# Mutating a minibinder against the UPF0102 protein A2477_01550

The target is the UPF0102 protein A2477_01550 from Candidatus Falkowbacteria, or possibly one domain of it: MSSDGTKNKVIGAYGEQLACDYLERRGYEIIRRNYKASYKELDIVARREDMLIFVEVKTRTSNWYGGGEEAVTYQKQQAMKKAIGSFLYRERVWHRDVRADVITILVSKANKTARIRHYENIL

The starting design is a 92-residue minibinder: MREKRKVDQVEQDGKTYDVYVIESTDSKGERRLRVEVRLSDSPDEPVFDEELPDGSLVLIPGAIVKVNNLNPPGGRARVTIIRPKPVTIPLD

This is the structural model for those sequences.
Amino acid sequence: MSSDGTKNKVIGAYGEQLACDYLERRGYEIIRRNYKASYKELDIVARREDMLIFVEVKTRTSNWYGGGEEAVTYQKQQAMKKAIGSFLYRERVWHRDVRADVITILVSKANKTARIRHYENIL
Amino acid sequence: MREKRKVDQVEQDGKTYDVYVIESTDSKGERRLRVEVRLSDSPDEPVFDEELPDGSLVLIPGAIVKVNNLNPPGGRARVTIIRPKPVTIPLD
Repeated sequence: MSSDGTKNKVIGAYGEQLACDYLERRGYEIIRRNYKASYKELDIVARREDMLIFVEVKTRTSNWYGGGEEAVTYQKQQAMKKAIGSFLYRERVWHRDVRADVITILVSKANKTARIRHYENIL
Repeated sequence: MREKRKVDQVEQDGKTYDVYVIESTDSKGERRLRVEVRLSDSPDEPVFDEELPDGSLVLIPGAIVKVNNLNPPGGRARVTIIRPKPVTIPLD
């Protein structure tokens, strides 16, 4: 368990960096990373024009189908909304719109690739 | 009462998955929602089978399931299937 936790931490940080790179290449500006808001951490806060985008990143390593790791997680919409509200209140970053996204990243070391799936506007 | 319905079909990595919603009412009259996801060509065992509370966001293969309202007046539970835009990138 503890060794798995250490590996998950490293993979998560790597995946978060890949997500930031992906977003920047698509014209997003990264405002904050790993922002602590009450009981929930906001992984990435990004901006594109006048919109603030709050992105959750989920990273996995895998084999291909049959051996790959596809984690399924529950997440309450209200917990996300509360964390976003906390950020907006405390940081007072100028914006016209708010969006919440999820990015999942499947890292294949064997193929030296990452498969990024970007789910826009999930709230 | 229990009502099972197929609400969508999603794809991931060349595989197709059927998404089912199963609605029921417990003995107290409270609406309950279960989501099953099954491989289309091998449906005997679900790859995802969970009861989801109101306000849930759940990752399944190829999609996010969003549970918006379990008990809308006079209606079915509101469930939205959100699909991604996939991108494969090389690693250094």

The site runs along a target strand from Lys112 to Glu120, with helices and loops nearby. The binder's last strand pairs with it through backbone hydrogen bonds from Lys85, Val87 and Ile89, and binder Leu91 follows in a loop. Binder Leu59, Ile64 and Ile82 gather around target Tyr119, while binder Leu57 lies against target Gln75 and Gln77.

All structures and changes in binding here come from computer prediction rather than laboratory measurement. Each round mutates the incumbent, the best design so far, which is replaced only when a variant improves on it.

## Round 1: Gly62 to Ser

With serine in place of the binder's Gly62, the predicted affinity is about the same. This loop glycine only grazes target Tyr119, whereas serine rests against target Arg117 and hydrogen-bonds to it. However, the pose shifts and binder Gln12 and Asp13 lose that same arginine, so gains and losses may cancel. The starting design remains the incumbent.

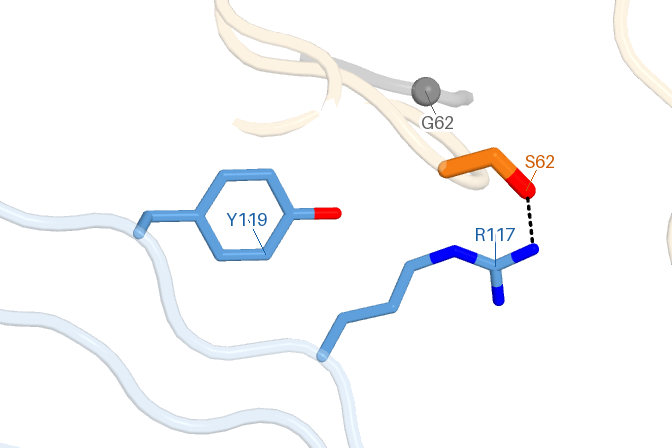
Gly62 to Ser near target Arg117 and Tyr119, with the old side chain gray, the new one orange and target residues blue. Throughout, dashed lines are the polar contacts of just the one model drawn; only those that persist from model to model count as bonds in the text.

## Round 2: Leu91 to Glu

Glutamate in place of binder Leu91 gives a looser predicted grip. Leucine nestles among target Tyr14, Leu18, Lys112, Thr113 and Ala114, with a backbone hydrogen bond to Lys112. Glutamate keeps no lasting contact, and the binder moves. A carboxylate is costly to strip of water, which probably makes it a poor match for this largely nonpolar patch. Leucine stays.

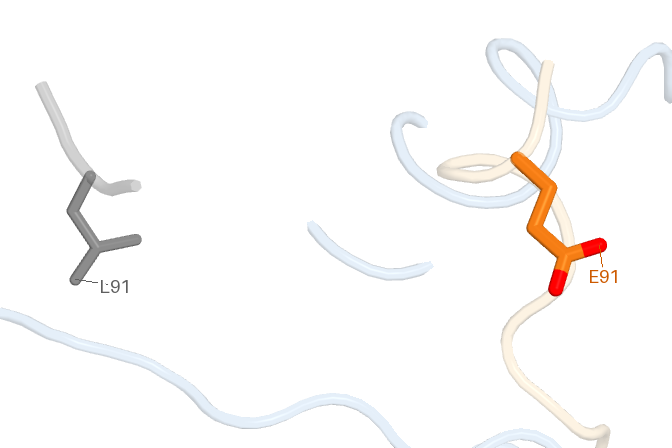
Leu91 to Glu, with the old binder laid onto the new pose and no target residue near enough to draw.

## Round 3: Gln12 to Asp and Glu50 to Lys

Aspartate in place of binder Gln12, with lysine in place of Glu50, appears inconsequential for predicted binding. Position 12, on the first strand, trades simple contact with target Arg117 for a salt bridge, while the lysine just brushes target Gly68. Binder Ile64 loses target Val102, which may offset the new charge pair. Neither mutation is kept.

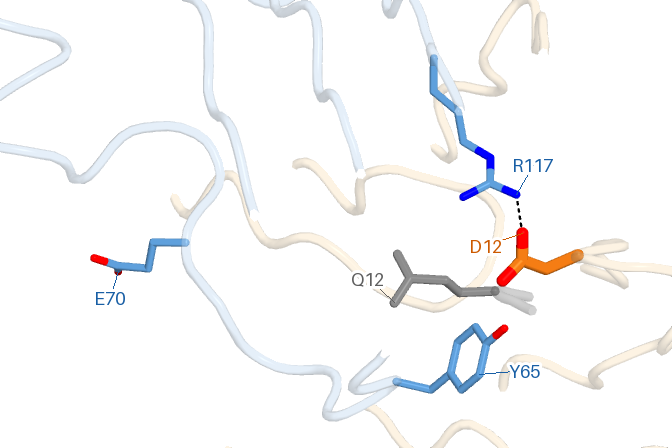
Gln12 to Asp, shown with target Tyr65, Glu70 and Arg117.

## Round 4: Leu59 to Arg

Against the incumbent, arginine in place of binder Leu59 is predicted to bind far worse. From the fifth strand, leucine presses against target Lys58, Thr104 and Tyr119. Arginine makes only glancing contact with target Glu69, Glu70, Thr104 and Tyr119, and forms no salt bridge. Its long, charged side chain seems to fit poorly here, and it is discarded.

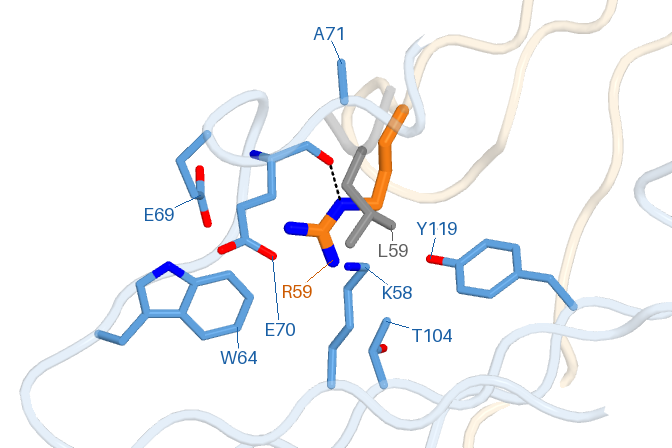
Leu59 to Arg among target residues including Lys58, Glu69, Glu70, Thr104 and Tyr119.

## Round 5: Glu51 to Tyr and Ile89 to Val

After tyrosine goes in place of binder Glu51 and valine in place of Ile89, the computed affinity is essentially unchanged. Position 51 has no steady partner either way. Valine, a carbon shorter than isoleucine, gives up packing with target Ala114 but keeps the backbone hydrogen bond to it and the contact with target Ile116. That appears to be enough, and the incumbent stands.

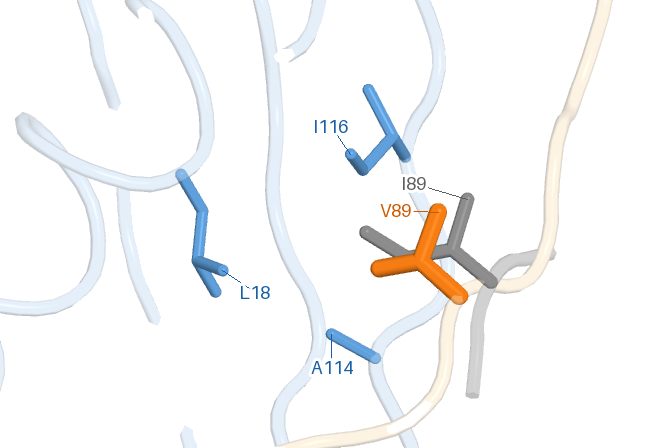
Ile89 to Val beside target Leu18, Ala114 and Ile116.

## Round 6: Gly55 to Ile and Leu57 to Pro

The variant with isoleucine in place of binder Gly55 and proline in place of Leu57 has a looser modelled grip. The original residues make backbone hydrogen bonds to target Gln77 and Gln75, respectively. In a shifted pose, isoleucine finds no stable partner, and proline bonds to Gln77 and touches target Leu123. Proline lacks an amide hydrogen and isoleucine is less flexible than glycine, so either could disturb this fifth strand. Both are dropped.

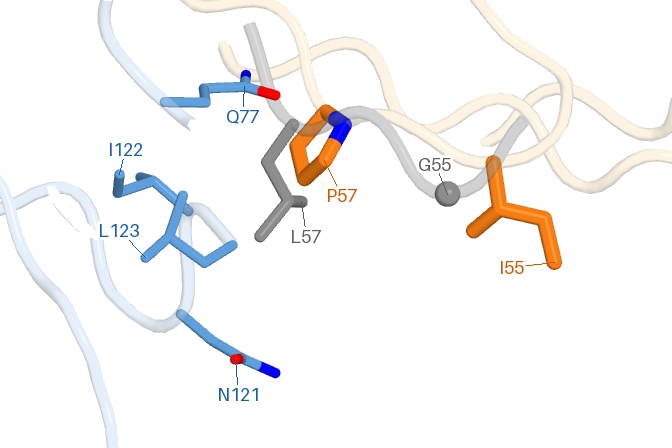
Gly55 to Ile and Leu57 to Pro near target Gln77, Asn121, Ile122 and Leu123, with the old binder laid onto the new pose.

## Round 7: Lys15 to Ile and Ile64 to Phe

Isoleucine in place of binder Lys15, with phenylalanine in place of Ile64, appears highly detrimental to predicted binding. Position 15 has no lasting target contact before or after. Phenylalanine, on the sixth strand, keeps isoleucine's partners, target Val102 and Tyr119, but binder Leu59 loses target Thr104. The ring may crowd its neighbors, although the contacts do not explain so large a drop and position 15 could contribute. The pair is set aside.

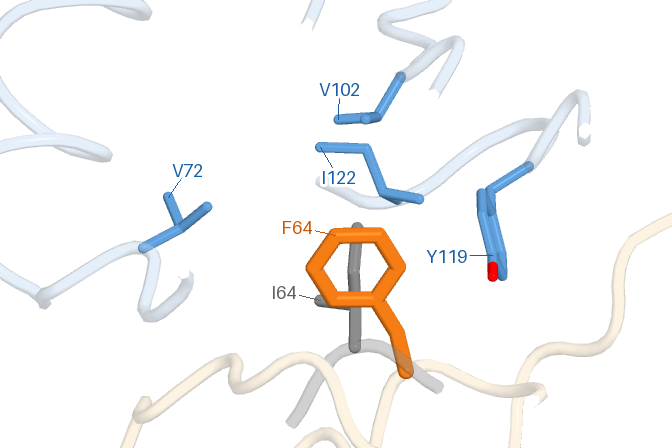
Ile64 to Phe with target Val72, Val102, Tyr119 and Ile122.

## Round 8: Leu57 to Tyr

Compared with the incumbent, tyrosine in place of binder Leu57 is predicted to bind better. Leucine lies against target Gln75 and Gln77. Tyrosine gives up Gln75, keeps Gln77 and reaches target Val72, Val102, Ile122 and Leu123, while binder Ile64 also gains Ile122. Covering this nonpolar cluster with a broad ring probably outweighs the lost hydrogen bonds and the lost salt bridge from binder Asp13 to target Arg117. The Tyr57 design becomes the incumbent.

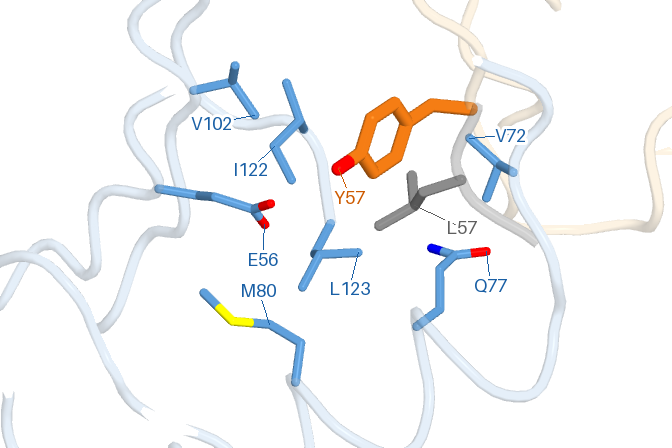
Leu57 to Tyr among target residues including Val72, Gln77, Val102, Ile122 and Leu123.

## Round 9: Val87 to Trp

With tryptophan in place of binder Val87, the expected affinity is lower. Both residues hold the backbone hydrogen bond to target Ile116, and tryptophan adds packing against target Tyr22, Arg25 and Ile116. Next door, though, binder Pro86 loses target Arg115 and Arg117. The contacts give no clear cause, but added bulk alone does not seem to help here. Valine is retained.

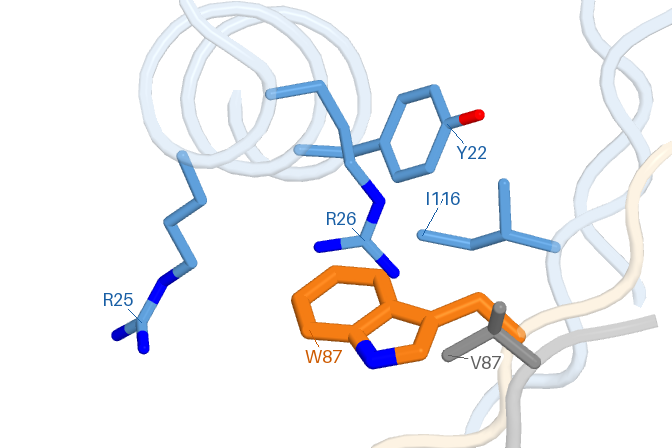
Val87 to Trp beside target Tyr22, Arg25, Arg26 and Ile116.

## Round 10: Ile64 to Trp and Thr88 to His

Tryptophan in place of binder Ile64, with histidine in place of Thr88, leaves the predicted grip far looser. In the incumbent, isoleucine sits against target Val102, Tyr119 and Ile122, and threonine against target Thr113. The variant cannot be placed reliably, so its contacts are unknown. Crowding at position 64 would agree with round 7, but histidine may share the blame. Neither is carried forward.

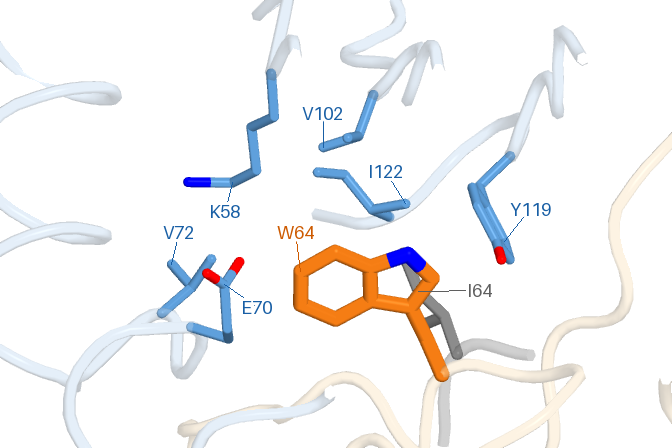
Ile64 to Trp with target residues including Val102, Tyr119 and Ile122.

## Round 11: Pro61 to Phe and Lys66 to Glu

Phenylalanine in place of binder Pro61, with glutamate in place of Lys66, appears detrimental to modelled binding. The loop proline only skims target Tyr65, while phenylalanine settles against target Trp64. Lysine hydrogen-bonds to the backbone of target Asn121 and Leu123 and leans on Ile122, which glutamate hardly reaches. An acid cannot replace lysine as a donor to backbone oxygens, a plausible cause that this pair does not isolate. The incumbent holds.

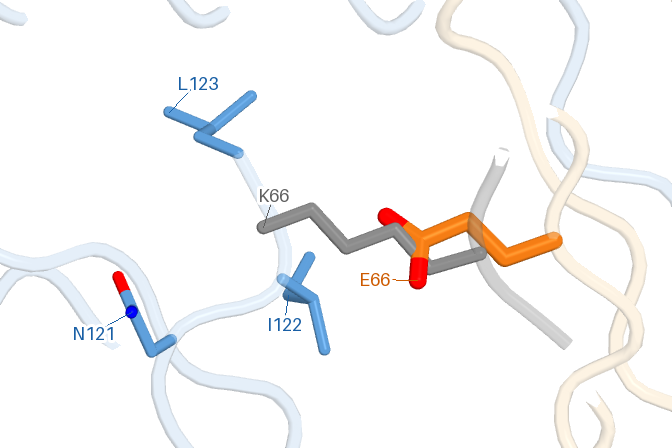
Lys66 to Glu next to target Asn121, Ile122 and Leu123.

## Round 12: Gly55 to Ser and Tyr57 to Val

Set against the incumbent, serine in place of binder Gly55 with valine in place of Tyr57 is predicted to bind worse. Position 55 grazes target Gln77 in both designs. Valine touches Gln77 but falls short of the nonpolar cluster that tyrosine covers. This supports the reading of round 8, though serine's effect cannot be separated. Gly55 and Tyr57 stay.

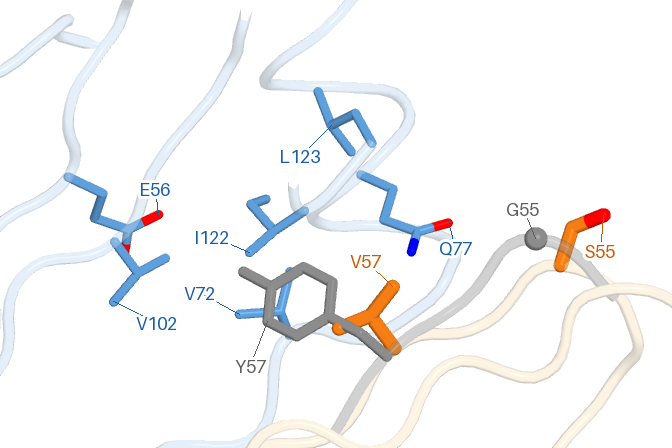
Gly55 to Ser and Tyr57 to Val near target residues including Val72, Gln77, Val102, Ile122 and Leu123.

## Round 13: Pro86 to Tyr and Ile89 to Ala

With tyrosine in place of binder Pro86 and alanine in place of Ile89, the predicted affinity is about the same. Proline rests on target Arg115 and Arg117. Tyrosine instead meets target Tyr22 and Arg26 and makes a backbone hydrogen bond to His118. Alanine loses isoleucine's packing and hydrogen bond, just brushing target Ala114. A gain at one end of the strand may balance a loss at the other, and neither mutation is adopted.

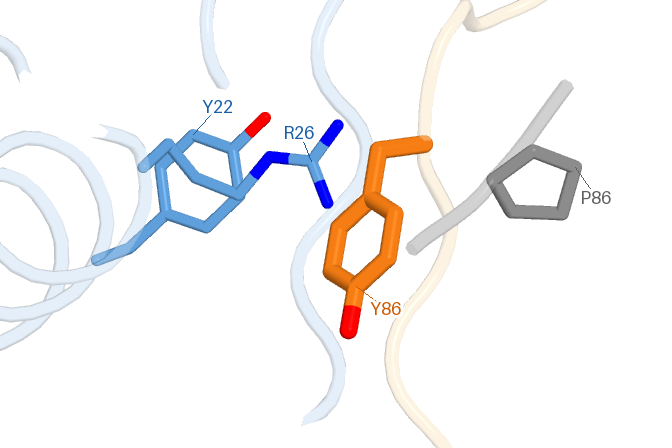
Pro86 to Tyr with target Tyr22 and Arg26, the old binder laid onto the new pose.

## Round 14: Gly62 to Ile

Isoleucine in place of binder Gly62 makes the computed grip looser. Glycine lies lightly against target Tyr65, Arg117 and Tyr119. Isoleucine only grazes Tyr119, and binder Tyr57 loses target Val102. Since serine is tolerated in round 1, this loop may accept a small residue but not a bulky, branched one. Glycine remains.

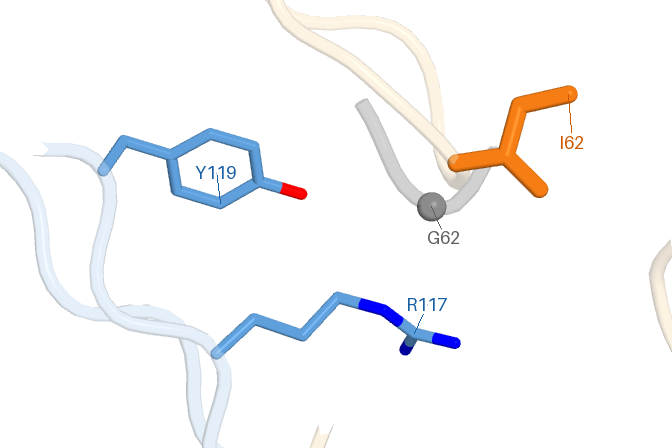
Gly62 to Ile near target Arg117 and Tyr119.

## Round 15: Val87 to Ser and Leu91 to Glu

Serine in place of binder Val87, with glutamate in place of Leu91, appears severely detrimental to predicted binding. The pose changes and neither position keeps a steady contact, so the backbone hydrogen bonds to target Ile116 and Lys112 disappear along with leucine's packing. Glutamate alone is unfavorable in round 2, and serine, a weaker strand former than valine, may loosen this stretch further. Both are rejected.

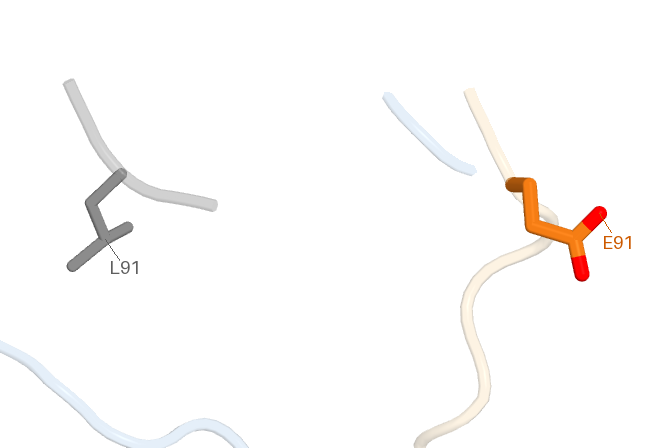
Leu91 to Glu, the old binder laid onto the new pose, with no target residue close enough to show.

## Round 16: Leu59 to Gln and Ile60 to Val

Relative to the incumbent, glutamine in place of binder Leu59 with valine in place of Ile60 is predicted to bind about equally. Leucine contacts target Trp64, Tyr65, Thr104 and Tyr119. Glutamine lies against target Glu70 and Tyr119, hydrogen-bonding to the latter, while position 60 loses only a faint touch on Tyr65. The trouble with arginine in round 4 is therefore more likely length or charge than polarity. The incumbent is unchanged.

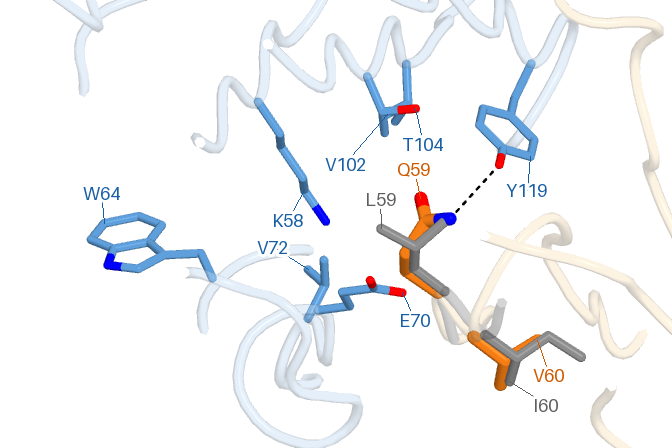
Leu59 to Gln and Ile60 to Val with target residues including Trp64, Glu70, Thr104 and Tyr119.

## Round 17: Gln12 to Asp and Val87 to Glu

With aspartate in place of binder Gln12 and glutamate in place of Val87, the predicted affinity is higher. Aspartate turns a faint contact with target Arg117 into a salt bridge. Glutamate keeps valine's backbone bond to target Ile116, lies against Tyr22 and forms salt bridges with Arg25 and Arg26 on the target's helix. Binder Lys85 also gains a salt bridge to target Glu120.

Matching charges probably explain the gain. Asp12 brings no net benefit in round 3, which hints at Glu87, but neither is tested alone. Both join Tyr57 in the new incumbent.

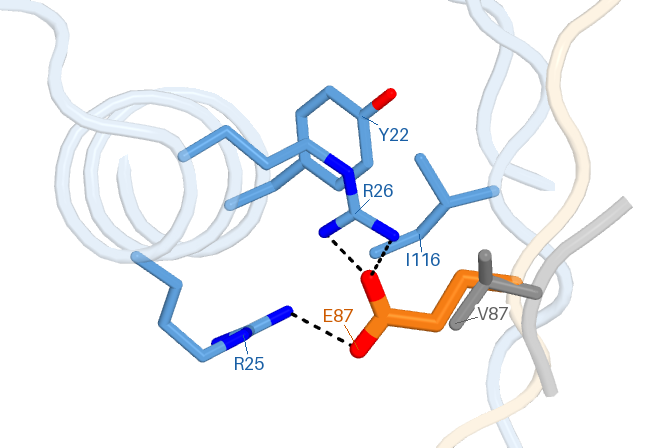
Val87 to Glu beside target Tyr22, Arg25, Arg26 and Ile116.

## Round 18: Phe48 to Met and Leu91 to Asp

The variant with methionine in place of binder Phe48 and aspartate in place of Leu91 has a looser expected grip. Phenylalanine, on the fourth strand, covers target Gly67, whereas methionine only brushes target Tyr65. Aspartate loses all of leucine's steady contacts and the pose shifts, as with glutamate earlier. The acid is the likelier cause, though methionine may contribute. Neither is kept.

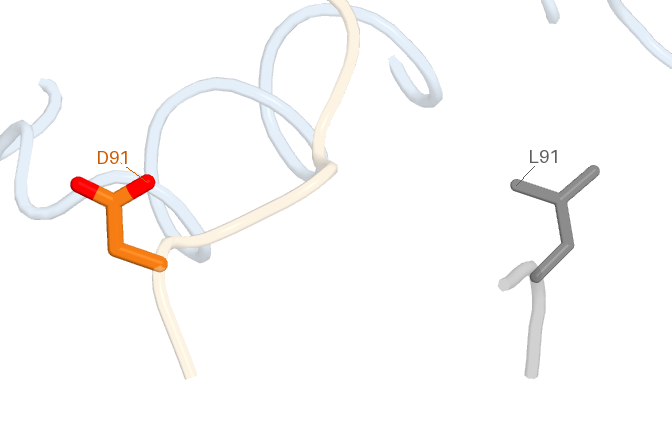
Leu91 to Asp, with the old binder laid onto the new pose and no target residue within drawing range.

## The resulting design

The best design overall comes from round 17 and carries Asp12, Tyr57 and Glu87. It is predicted to bind far better than the start, with a confidently modelled interface.

Its sequence is: MREKRKVDQVEDDGKTYDVYVIESTDSKGERRLRVEVRLSDSPDEPVFDEELPDGSYVLIPGAIVKVNNLNPPGGRARVTIIRPKPETIPLD

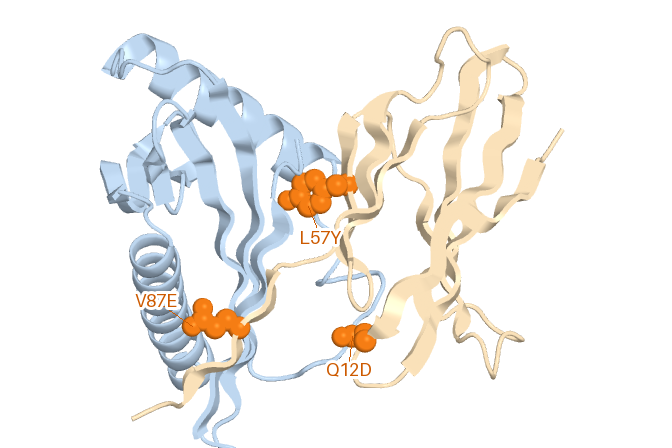
The whole final complex, with the target pale blue, the binder pale orange and the side chains that differ from the start as orange spheres.

## What this target wants from a binder

The predictions favor a binder strand that pairs with the target's backbone from Lys112 to His118 and ends in a nonpolar anchor, Leu91, beside target Tyr14 and Ala114. They also favor a broad ring at binder position 57, where tyrosine covers target Val72, Val102, Ile122 and Leu123. Around it, they support keeping Ile64 against target Tyr119 and Lys66 as a donor to the target's backbone. Position 59 appears to accept leucine or glutamine, and position 89 tolerates smaller side chains in the pairs tried.

Acids are favored where they meet the target's arginines, with the pair of binder Glu87 facing Arg25 and Arg26 and binder Asp12 facing Arg117. The predictions argue against acids at binder position 91, arginine at 59, isoleucine at 62 and tryptophan at 87. Less certainly, because the evidence comes from paired mutations, they also disfavor aromatic rings at 64, glutamate at 66, and proline or valine at 57.